Nanobody variants against a DUF4258 domain-containing protein

The surface this nanobody covers on its target, a DUF4258 domain-containing protein, takes in the end of a helix, several strands and the loops beside them. Every statement about binding here comes from a computed assessment of a modelled complex, so neither structures nor outcomes are measured.

Target sequence: MDPVILASARKHGIEDTDMLHAYRNPIRVFQADDLVMLIGADETGRLLEVGVVAGDGVEFIVHAMAARPRFLERP

Starting nanobody: EVQLVESGGGLVQAGGSLRLFCAASGFPFGLYNTAWLRQAPGKRREWVAYISVTGLTSYADSVRDRFTISRDNAKNTVSLQMNSLKPEDTAIYFCAARQHSRSGSYPDDESYDHWGQGTQVTVSS

Structure prediction before any mutation:
């Protein structure tokens, strides 16, 4: 199950393998309209926020960066 | 305690519609992919529909274009809208959930962590 990584997701210099690691191993999930934000660790243990849009049987990673503090707050 | 509780099953005539609901509690539902499976008398349990944590959906060929799976993370529910029902759709329908991971394929019974007890759907001709 491999999402398609868009150019917008690479803006912050996150490696594809780190995006995919966080995508596969989320610790939190936030939903706003059509965007799902996954919070998960990269391969070195840093927390990333990874934004995903799903459509027509496919997923797109549209955003990835170091997780902002509001996504790390206790639920 | 982990619970998945199905509802909405019943008796319906062929060509009719039903909507199944599954209410989840006791685990972090938003981190889980969910599915509906069904088991007809004398048959193996089969996968019906799947929806991931990101909203990616997939359907068995036998129900394509007739069934729609959806989820509501705010309410911890997953539902299955079943239209154009046929007698061969008669089965016990189970809600199931598994942690999101790169390895689990959706059409595989042994990969689900949590199961409901099932709700009966009977379609008469």
């Amino acid at each position: 199950m491999d999402p398609v990584i868009l150019a917008s997701a690479r803006k912050h210099g996150i490696e594809d393998t780190d995006m995919l690691h966080a995508y596969r191993n989320p610790i939190r999930v936030f939903q706003a309209d059509d965007l799902v934000m996954l919070i998960g660790a990269d391969e070195t243990g840093r927390l990333l926020e990874v934004g995903v849009v799903a459509g027509d049987g496919v997923e797109f990673i549209v955003h990835a960066m170091a997780a902002r503090p509001r996504f790390l707050e206790r639920p | 305690e982990v619970q998945l509780v199905e509802s909405g099953g019943g008796l319906v005539q062929a060509g009719g519609s039903l909507r199944l609901f599954c209410a989840a509690s006791g685990f972090p539902f938003g981190l889980y992919n969910t599915a509906w499976l069904r088991q007809a008398p004398g048959k193996r349990r089969e996968w019906v529909a799947y929806i991931s944590v990101t909203g990616l959906t997939s359907y068995a060929d036998s129900v394509r274009d007739r069934f729609t799976i959806s989820r509501d993370n705010a309410k911890n529910t997953v539902s299955l809208q079943m239209n154009s029902l046929k007698p061969e759709d008669t089965a016990i329908y189970f809600c199931a959930a598994r942690q999101h991971s790169r390895s689990g394929s959706y059409p595989d019974d042994e990969s689900y962590d949590h199961w409901g007890q099932g709700t009966q759907v009977t379609v008469s001709s």

Numbering is sequential along each chain and follows no antibody scheme. At the start, binder L31 in CDR1 lies against target P26, I27 and R28. In CDR2, T54 sits among target V36, L38 and V52 and hydrogen bonds to E59, while binder L56 covers target M1 and G57 through E59. In CDR3, H100 and R102 meet the target helix around R24. This nanobody is the first working design, and each variant is built on and compared with the working design of the moment.

With S52T+R102S, predicted affinity is lower. Binder S52 only grazes target E59, while R102 rests against target R24 despite their like charges. Serine would remove both the repulsion and the packing, but the variant has no reliable pose, and neither replacement can be singled out.

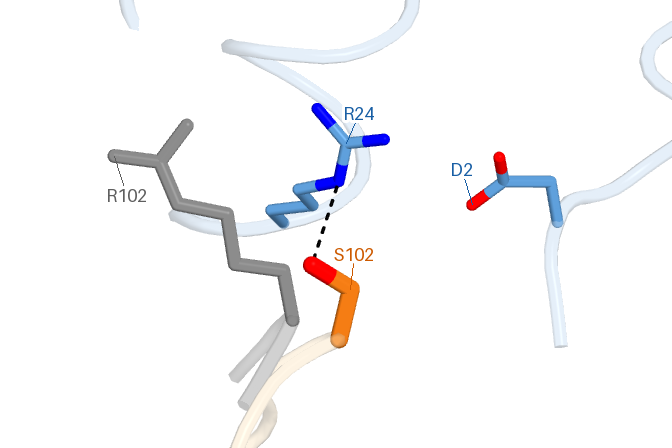
R102S near target D2 and R24, with the old side chain gray, the new one orange and target residues blue. Throughout, dashed lines are the polar contacts of just the one model drawn; the discussion ignores those that don't recur across predictions.

L31V+G55M leaves predicted affinity about the same. The smaller valine keeps leucine's contacts with target P26, I27 and R28, and methionine reaches target Q31. Binder S101 gains a backbone hydrogen bond to target R24, but R102 leaves that residue and L56 loses target V58. These shifts may cancel, and the pair is not kept.

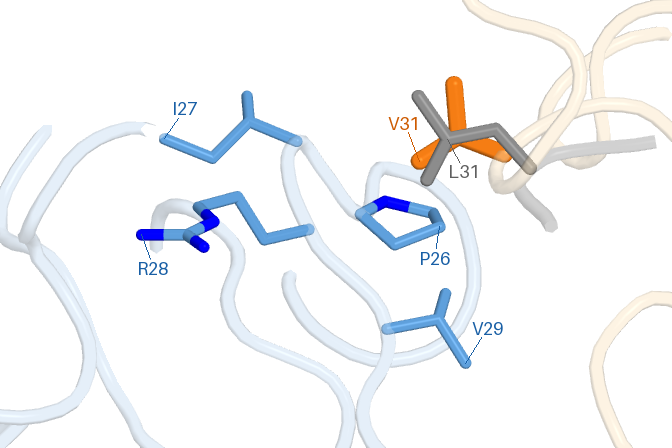
L31V beside target P26, I27, R28 and V29.

Y106M gives a predicted loss. This CDR3 tyrosine has no steady target contact, and the variant cannot be placed with confidence, so the contacts do not explain the result.

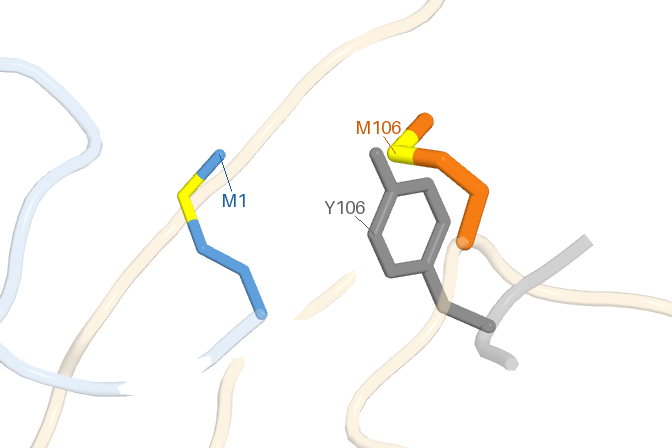
Y106M with target M1.

For S101G+R102Y, predicted binding is weaker. Both original residues lie by target R24, the serine only lightly. Glycine adds backbone freedom and tyrosine exchanges a flexible, charged side chain for a ring, but without a dependable pose their effects cannot be separated.

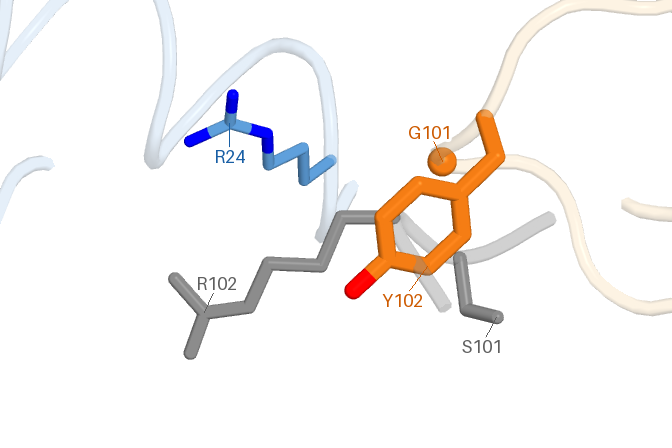
S101G+R102Y next to target R24.

Predicted affinity decreases with H100V. The histidine hydrogen bonds to the backbone of target Y23 and nestles against Y23, R24 and P26. Valine is shorter and its side chain cannot form that bond, a plausible cause, although its placement is uncertain.

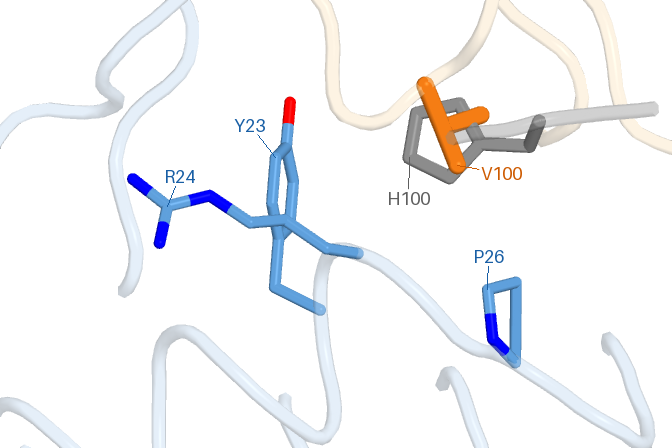
H100V with target Y23, R24 and P26.

The Y50D variant is expected to be a weaker binder. Binder Y50 makes no consistent target contact, and no convincing pose emerges for the variant. The ring may support CDR2 from within the nanobody, but the contacts offer no explanation.

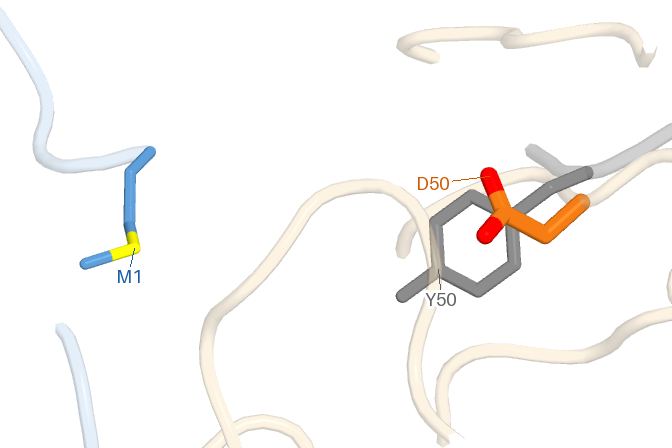
Y50D with target M1.

T57N lowers predicted affinity. This CDR2 threonine just brushes target G57, too little to account for the loss, and the variant's position is unresolved. Threonine's branched side chain may favor an extended backbone more than asparagine does.

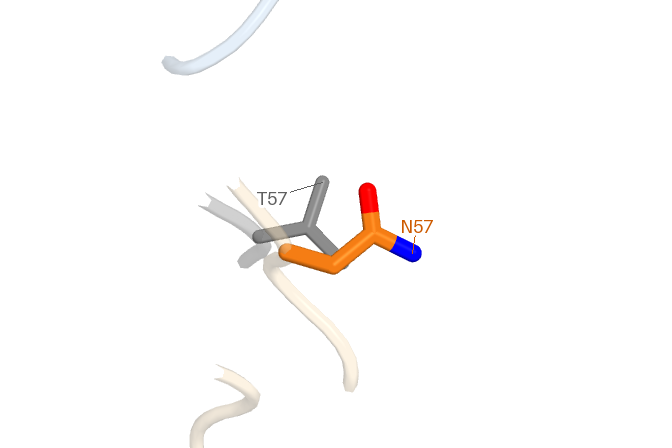
T57N, with no target residue close enough to be drawn.

G30R+L56F brings a large predicted loss. Binder G30 skims target V29, and L56 lies across target M1, G57, V58 and E59. Both replacements add bulk, and arginine could bring positive charge near target R28. With no trustworthy pose, this variant alone cannot show which matters.

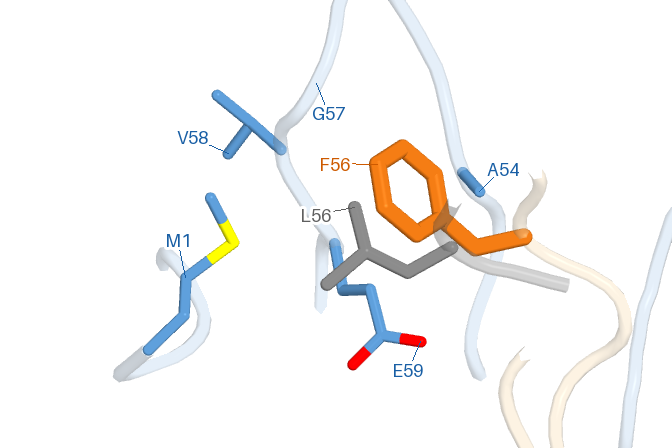
L56F among target M1, A54, G57, V58 and E59.

With S58M, predicted affinity increases. The serine has no steady target contact, whereas the longer methionine reaches target G57. Binder T57 also gains a backbone hydrogen bond with target G55, and R102 no longer holds its charge close to target R24. The added packing may settle CDR2 against the target loop. S58M enters the working design.

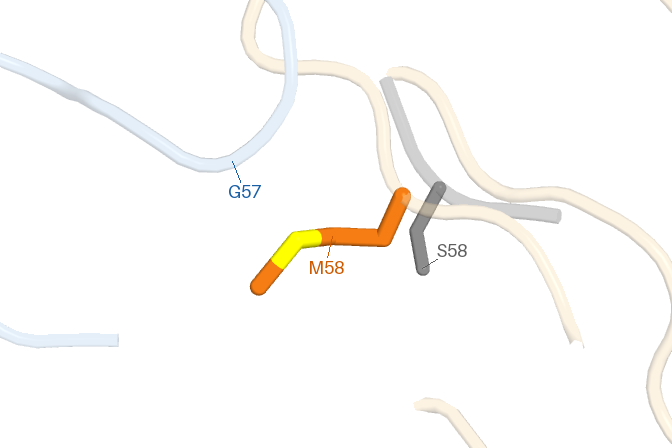
S58M beside target G57.

Predicted binding is much weaker for V53I+H100F. Binder V53 lightly touches target V29, V36 and L38, and isoleucine enlarges it a little. Phenylalanine keeps a ring at position 100 but cannot supply the hydrogen bond to target Y23. The variant has no reliable pose, and either replacement could contribute.

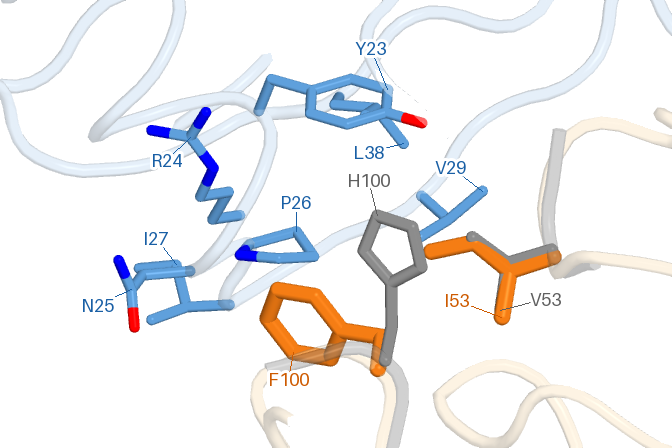
V53I+H100F laid onto the earlier design's pose, with target Y23, R24, P26, V29 and L38 among the residues drawn.

G30W+Y59R yields a predicted gain. Where glycine only grazes target V29, tryptophan spreads over I27, R28 and V29 on that strand. At binder position 59, packing against target D56 becomes a salt bridge, and binder T57 adds a hydrogen bond to the same aspartate. In exchange, binder R64 loses its own salt bridge to D56, and L31 loses target R28. Broader coverage and the new charge pairing may each help, and both replacements are carried forward.

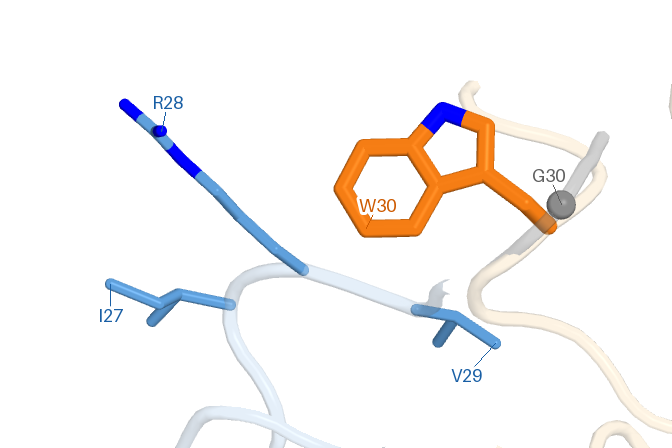
G30W alongside target I27, R28 and V29.

With G55Y+S101L, predicted affinity is far lower. Binder G55 lies just within reach of target A54 and G55, and S101 of target R24 and N25. Large side chains may not fit these approaches, though the complex is too uncertain to tell. The earlier neutral variant containing G55M argues against a strict need for glycine.

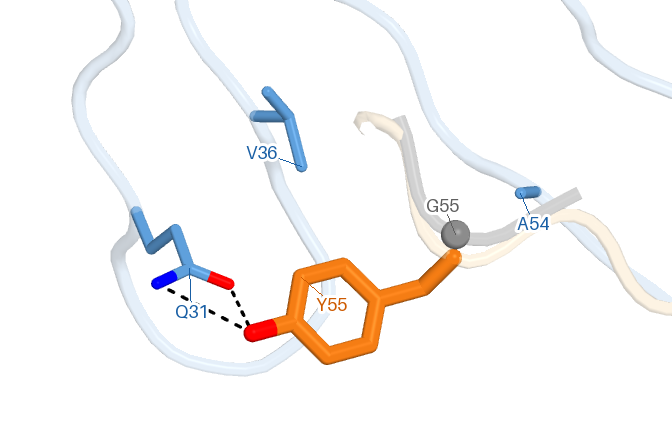
G55Y near target Q31, V36 and A54.

L56Y+H100G is expected to be a much weaker binder. Glycine removes the side chain that bonds to target Y23 and fits against R24 and P26, while tyrosine puts a larger, more polar group where leucine meets target G57 through E59. No dependable pose results. Losing histidine is a likely contributor, given H100V.

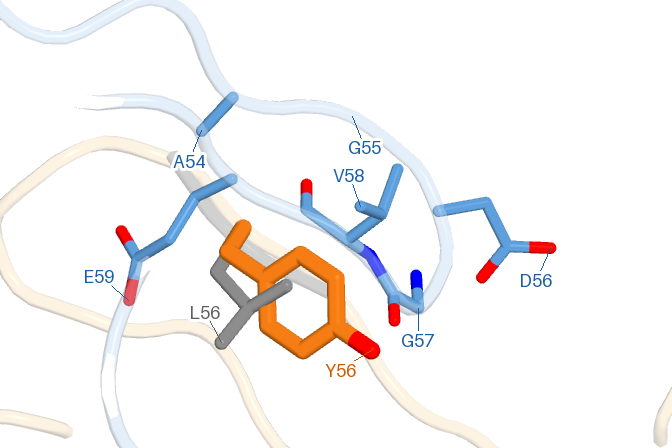
L56Y laid onto the earlier design's pose, with target A54 through E59.

For V53L+S101G, predicted binding is stronger. Valine only brushes target V29 and V36, whereas leucine settles against target L38. Glycine, like the serine before it, has just a glancing contact with target R24. Better hydrophobic packing at position 53 is a reasonable inference, though it is not isolated, and both replacements join the working design.

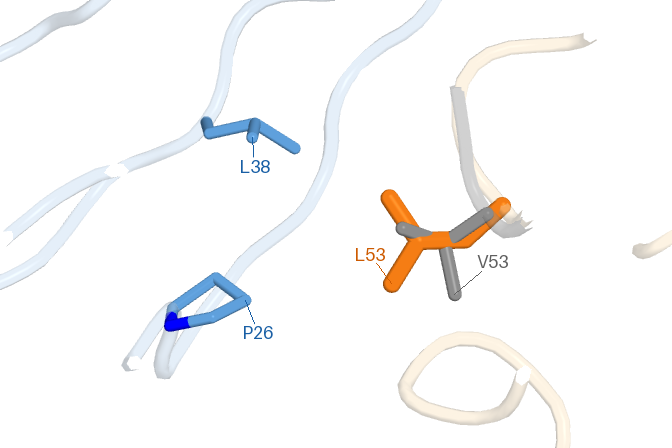
V53L with target P26 and L38.

Predicted affinity decreases sharply with T54I. Threonine touches target L38 and V52 while hydrogen bonding to E59. Isoleucine contacts all of these and V36 too, but has no hydroxyl for the bond. Although binder S52 picks up a bond to target E59, L53 loses target L38, and T57 loses its bonds to target G55 and D56. Threonine appears to hold CDR2 in an alignment that extra hydrophobic surface cannot replace.

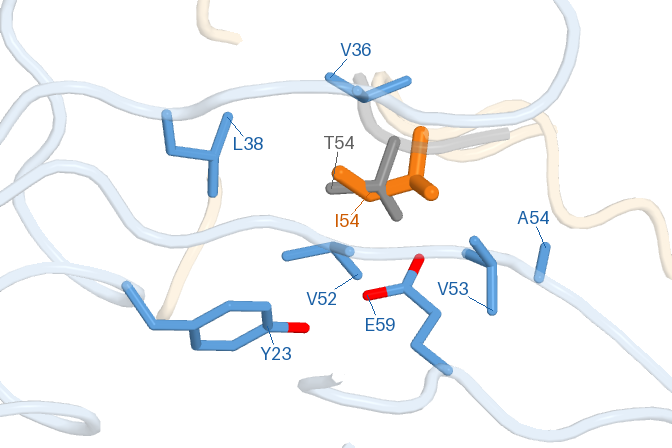
T54I surrounded by target residues including V36, L38, V52 and E59.

L56F on its own leaves predicted affinity essentially unchanged. The ring covers target G57, V58 and E59 as leucine does, while binder M58 loses target M1, and leucine is retained. This tolerance points toward G30R as the cause of the earlier G30R+L56F loss, although the working design has changed since then.

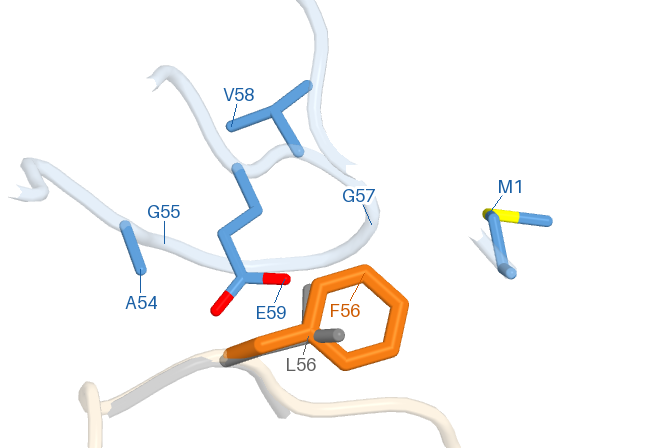
L56F with target M1, A54, G55, G57, V58 and E59.

H100F alone produces a large predicted loss, with no confidently placed complex. A ring is evidently not enough against target Y23, R24 and P26. As with valine, the missing hydrogen bond to the target backbone is a likely reason, and the greater bulk may add to it.

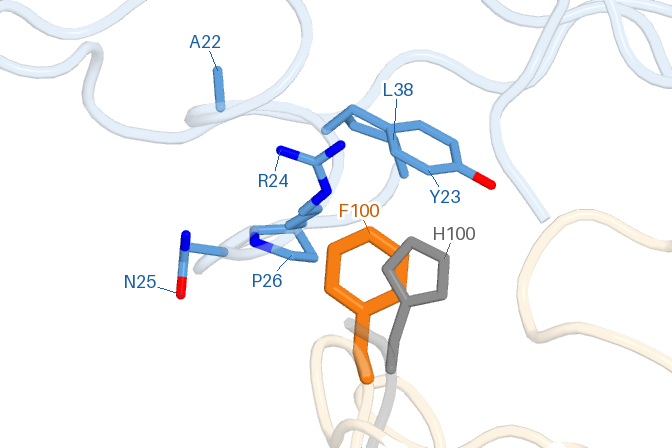
H100F laid onto the earlier design's pose, with target A22 through P26 and L38.

T54R makes predicted binding far weaker. Arginine could in principle pair with target E59, but no credible pose supports this. A long, charged side chain probably suits the space by target L38 and V52 poorly, where threonine supplies both compact packing and a hydrogen bond.

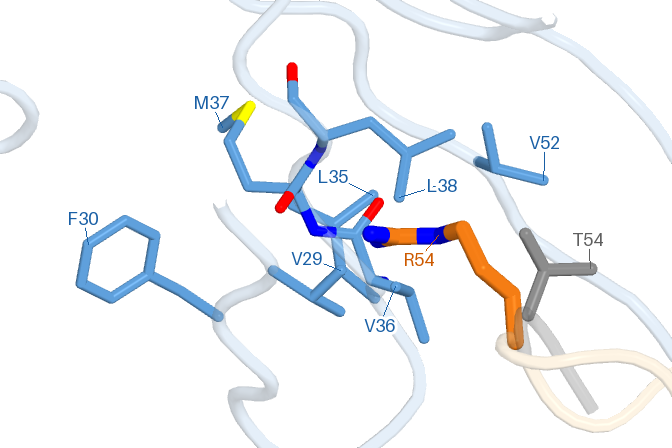
T54R laid onto the earlier design's pose, with target residues including V29, V36, L38 and V52.

With L53I+H100F, predicted affinity is much lower. The replacements alter the leucine that meets target L38 and remove the bond to target Y23, and the variant's placement is unresolved. H100F alone already gives a large loss, so little can be concluded about isoleucine.

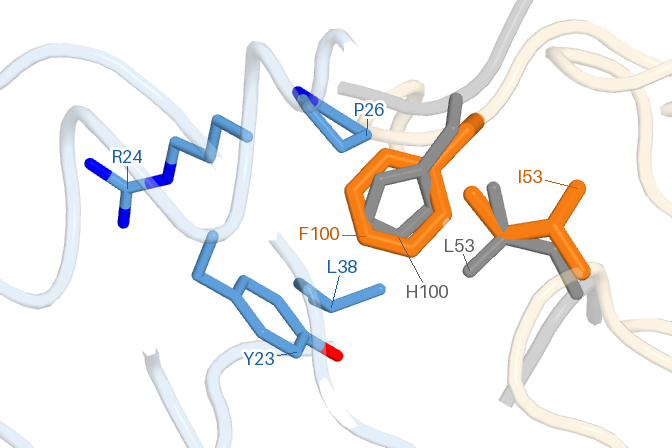
L53I+H100F with target Y23, R24, P26 and L38.

The best design of the series carries G30W+V53L+S58M+Y59R+S101G. Its predicted affinity is far higher than that of the start, and its modelled interface is moderately confident.

Final nanobody: EVQLVESGGGLVQAGGSLRLFCAASGFPFWLYNTAWLRQAPGKRREWVAYISLTGLTMRADSVRDRFTISRDNAKNTVSLQMNSLKPEDTAIYFCAARQHGRSGSYPDDESYDHWGQGTQVTVSS

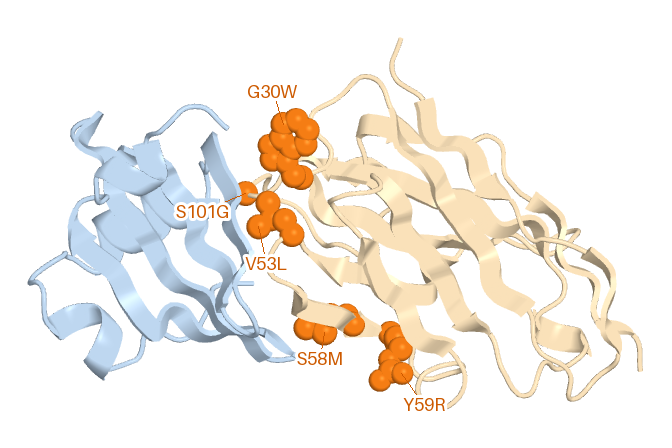
The whole final complex, with the target pale blue, the binder pale orange and side chains that differ from the start as orange spheres.

The predictions favor an interface carried mainly by CDR2, with H100 as a second anchor at the backbone of target Y23. On the target strands, they favor a small hydrogen bonding side chain at binder position 54, where threonine meets target L38, V52 and E59, and a neighboring leucine at 53. Along the target loop from G55 to G57, they favor leucine or phenylalanine at binder 56, threonine at 57 with its backbone bonds, methionine at 58, and arginine at 59 opposite target D56. In CDR1, an aliphatic residue at 31 covers target P26. Binder W30, L53, R59 and G101 have support only as members of pairs, and the tryptophan's strand contacts are not among the main ones in the final model.

The predictions argue most clearly against replacing binder T54 with a hydrophobic or long charged residue, or H100 with one that cannot hydrogen bond. They also disfavor T57N, Y50D and Y106M, although neither tyrosine steadily touches the target, and they suggest caution with arginine at binder 30, with replacing R102, and with bulky residues at 55 and 101 together.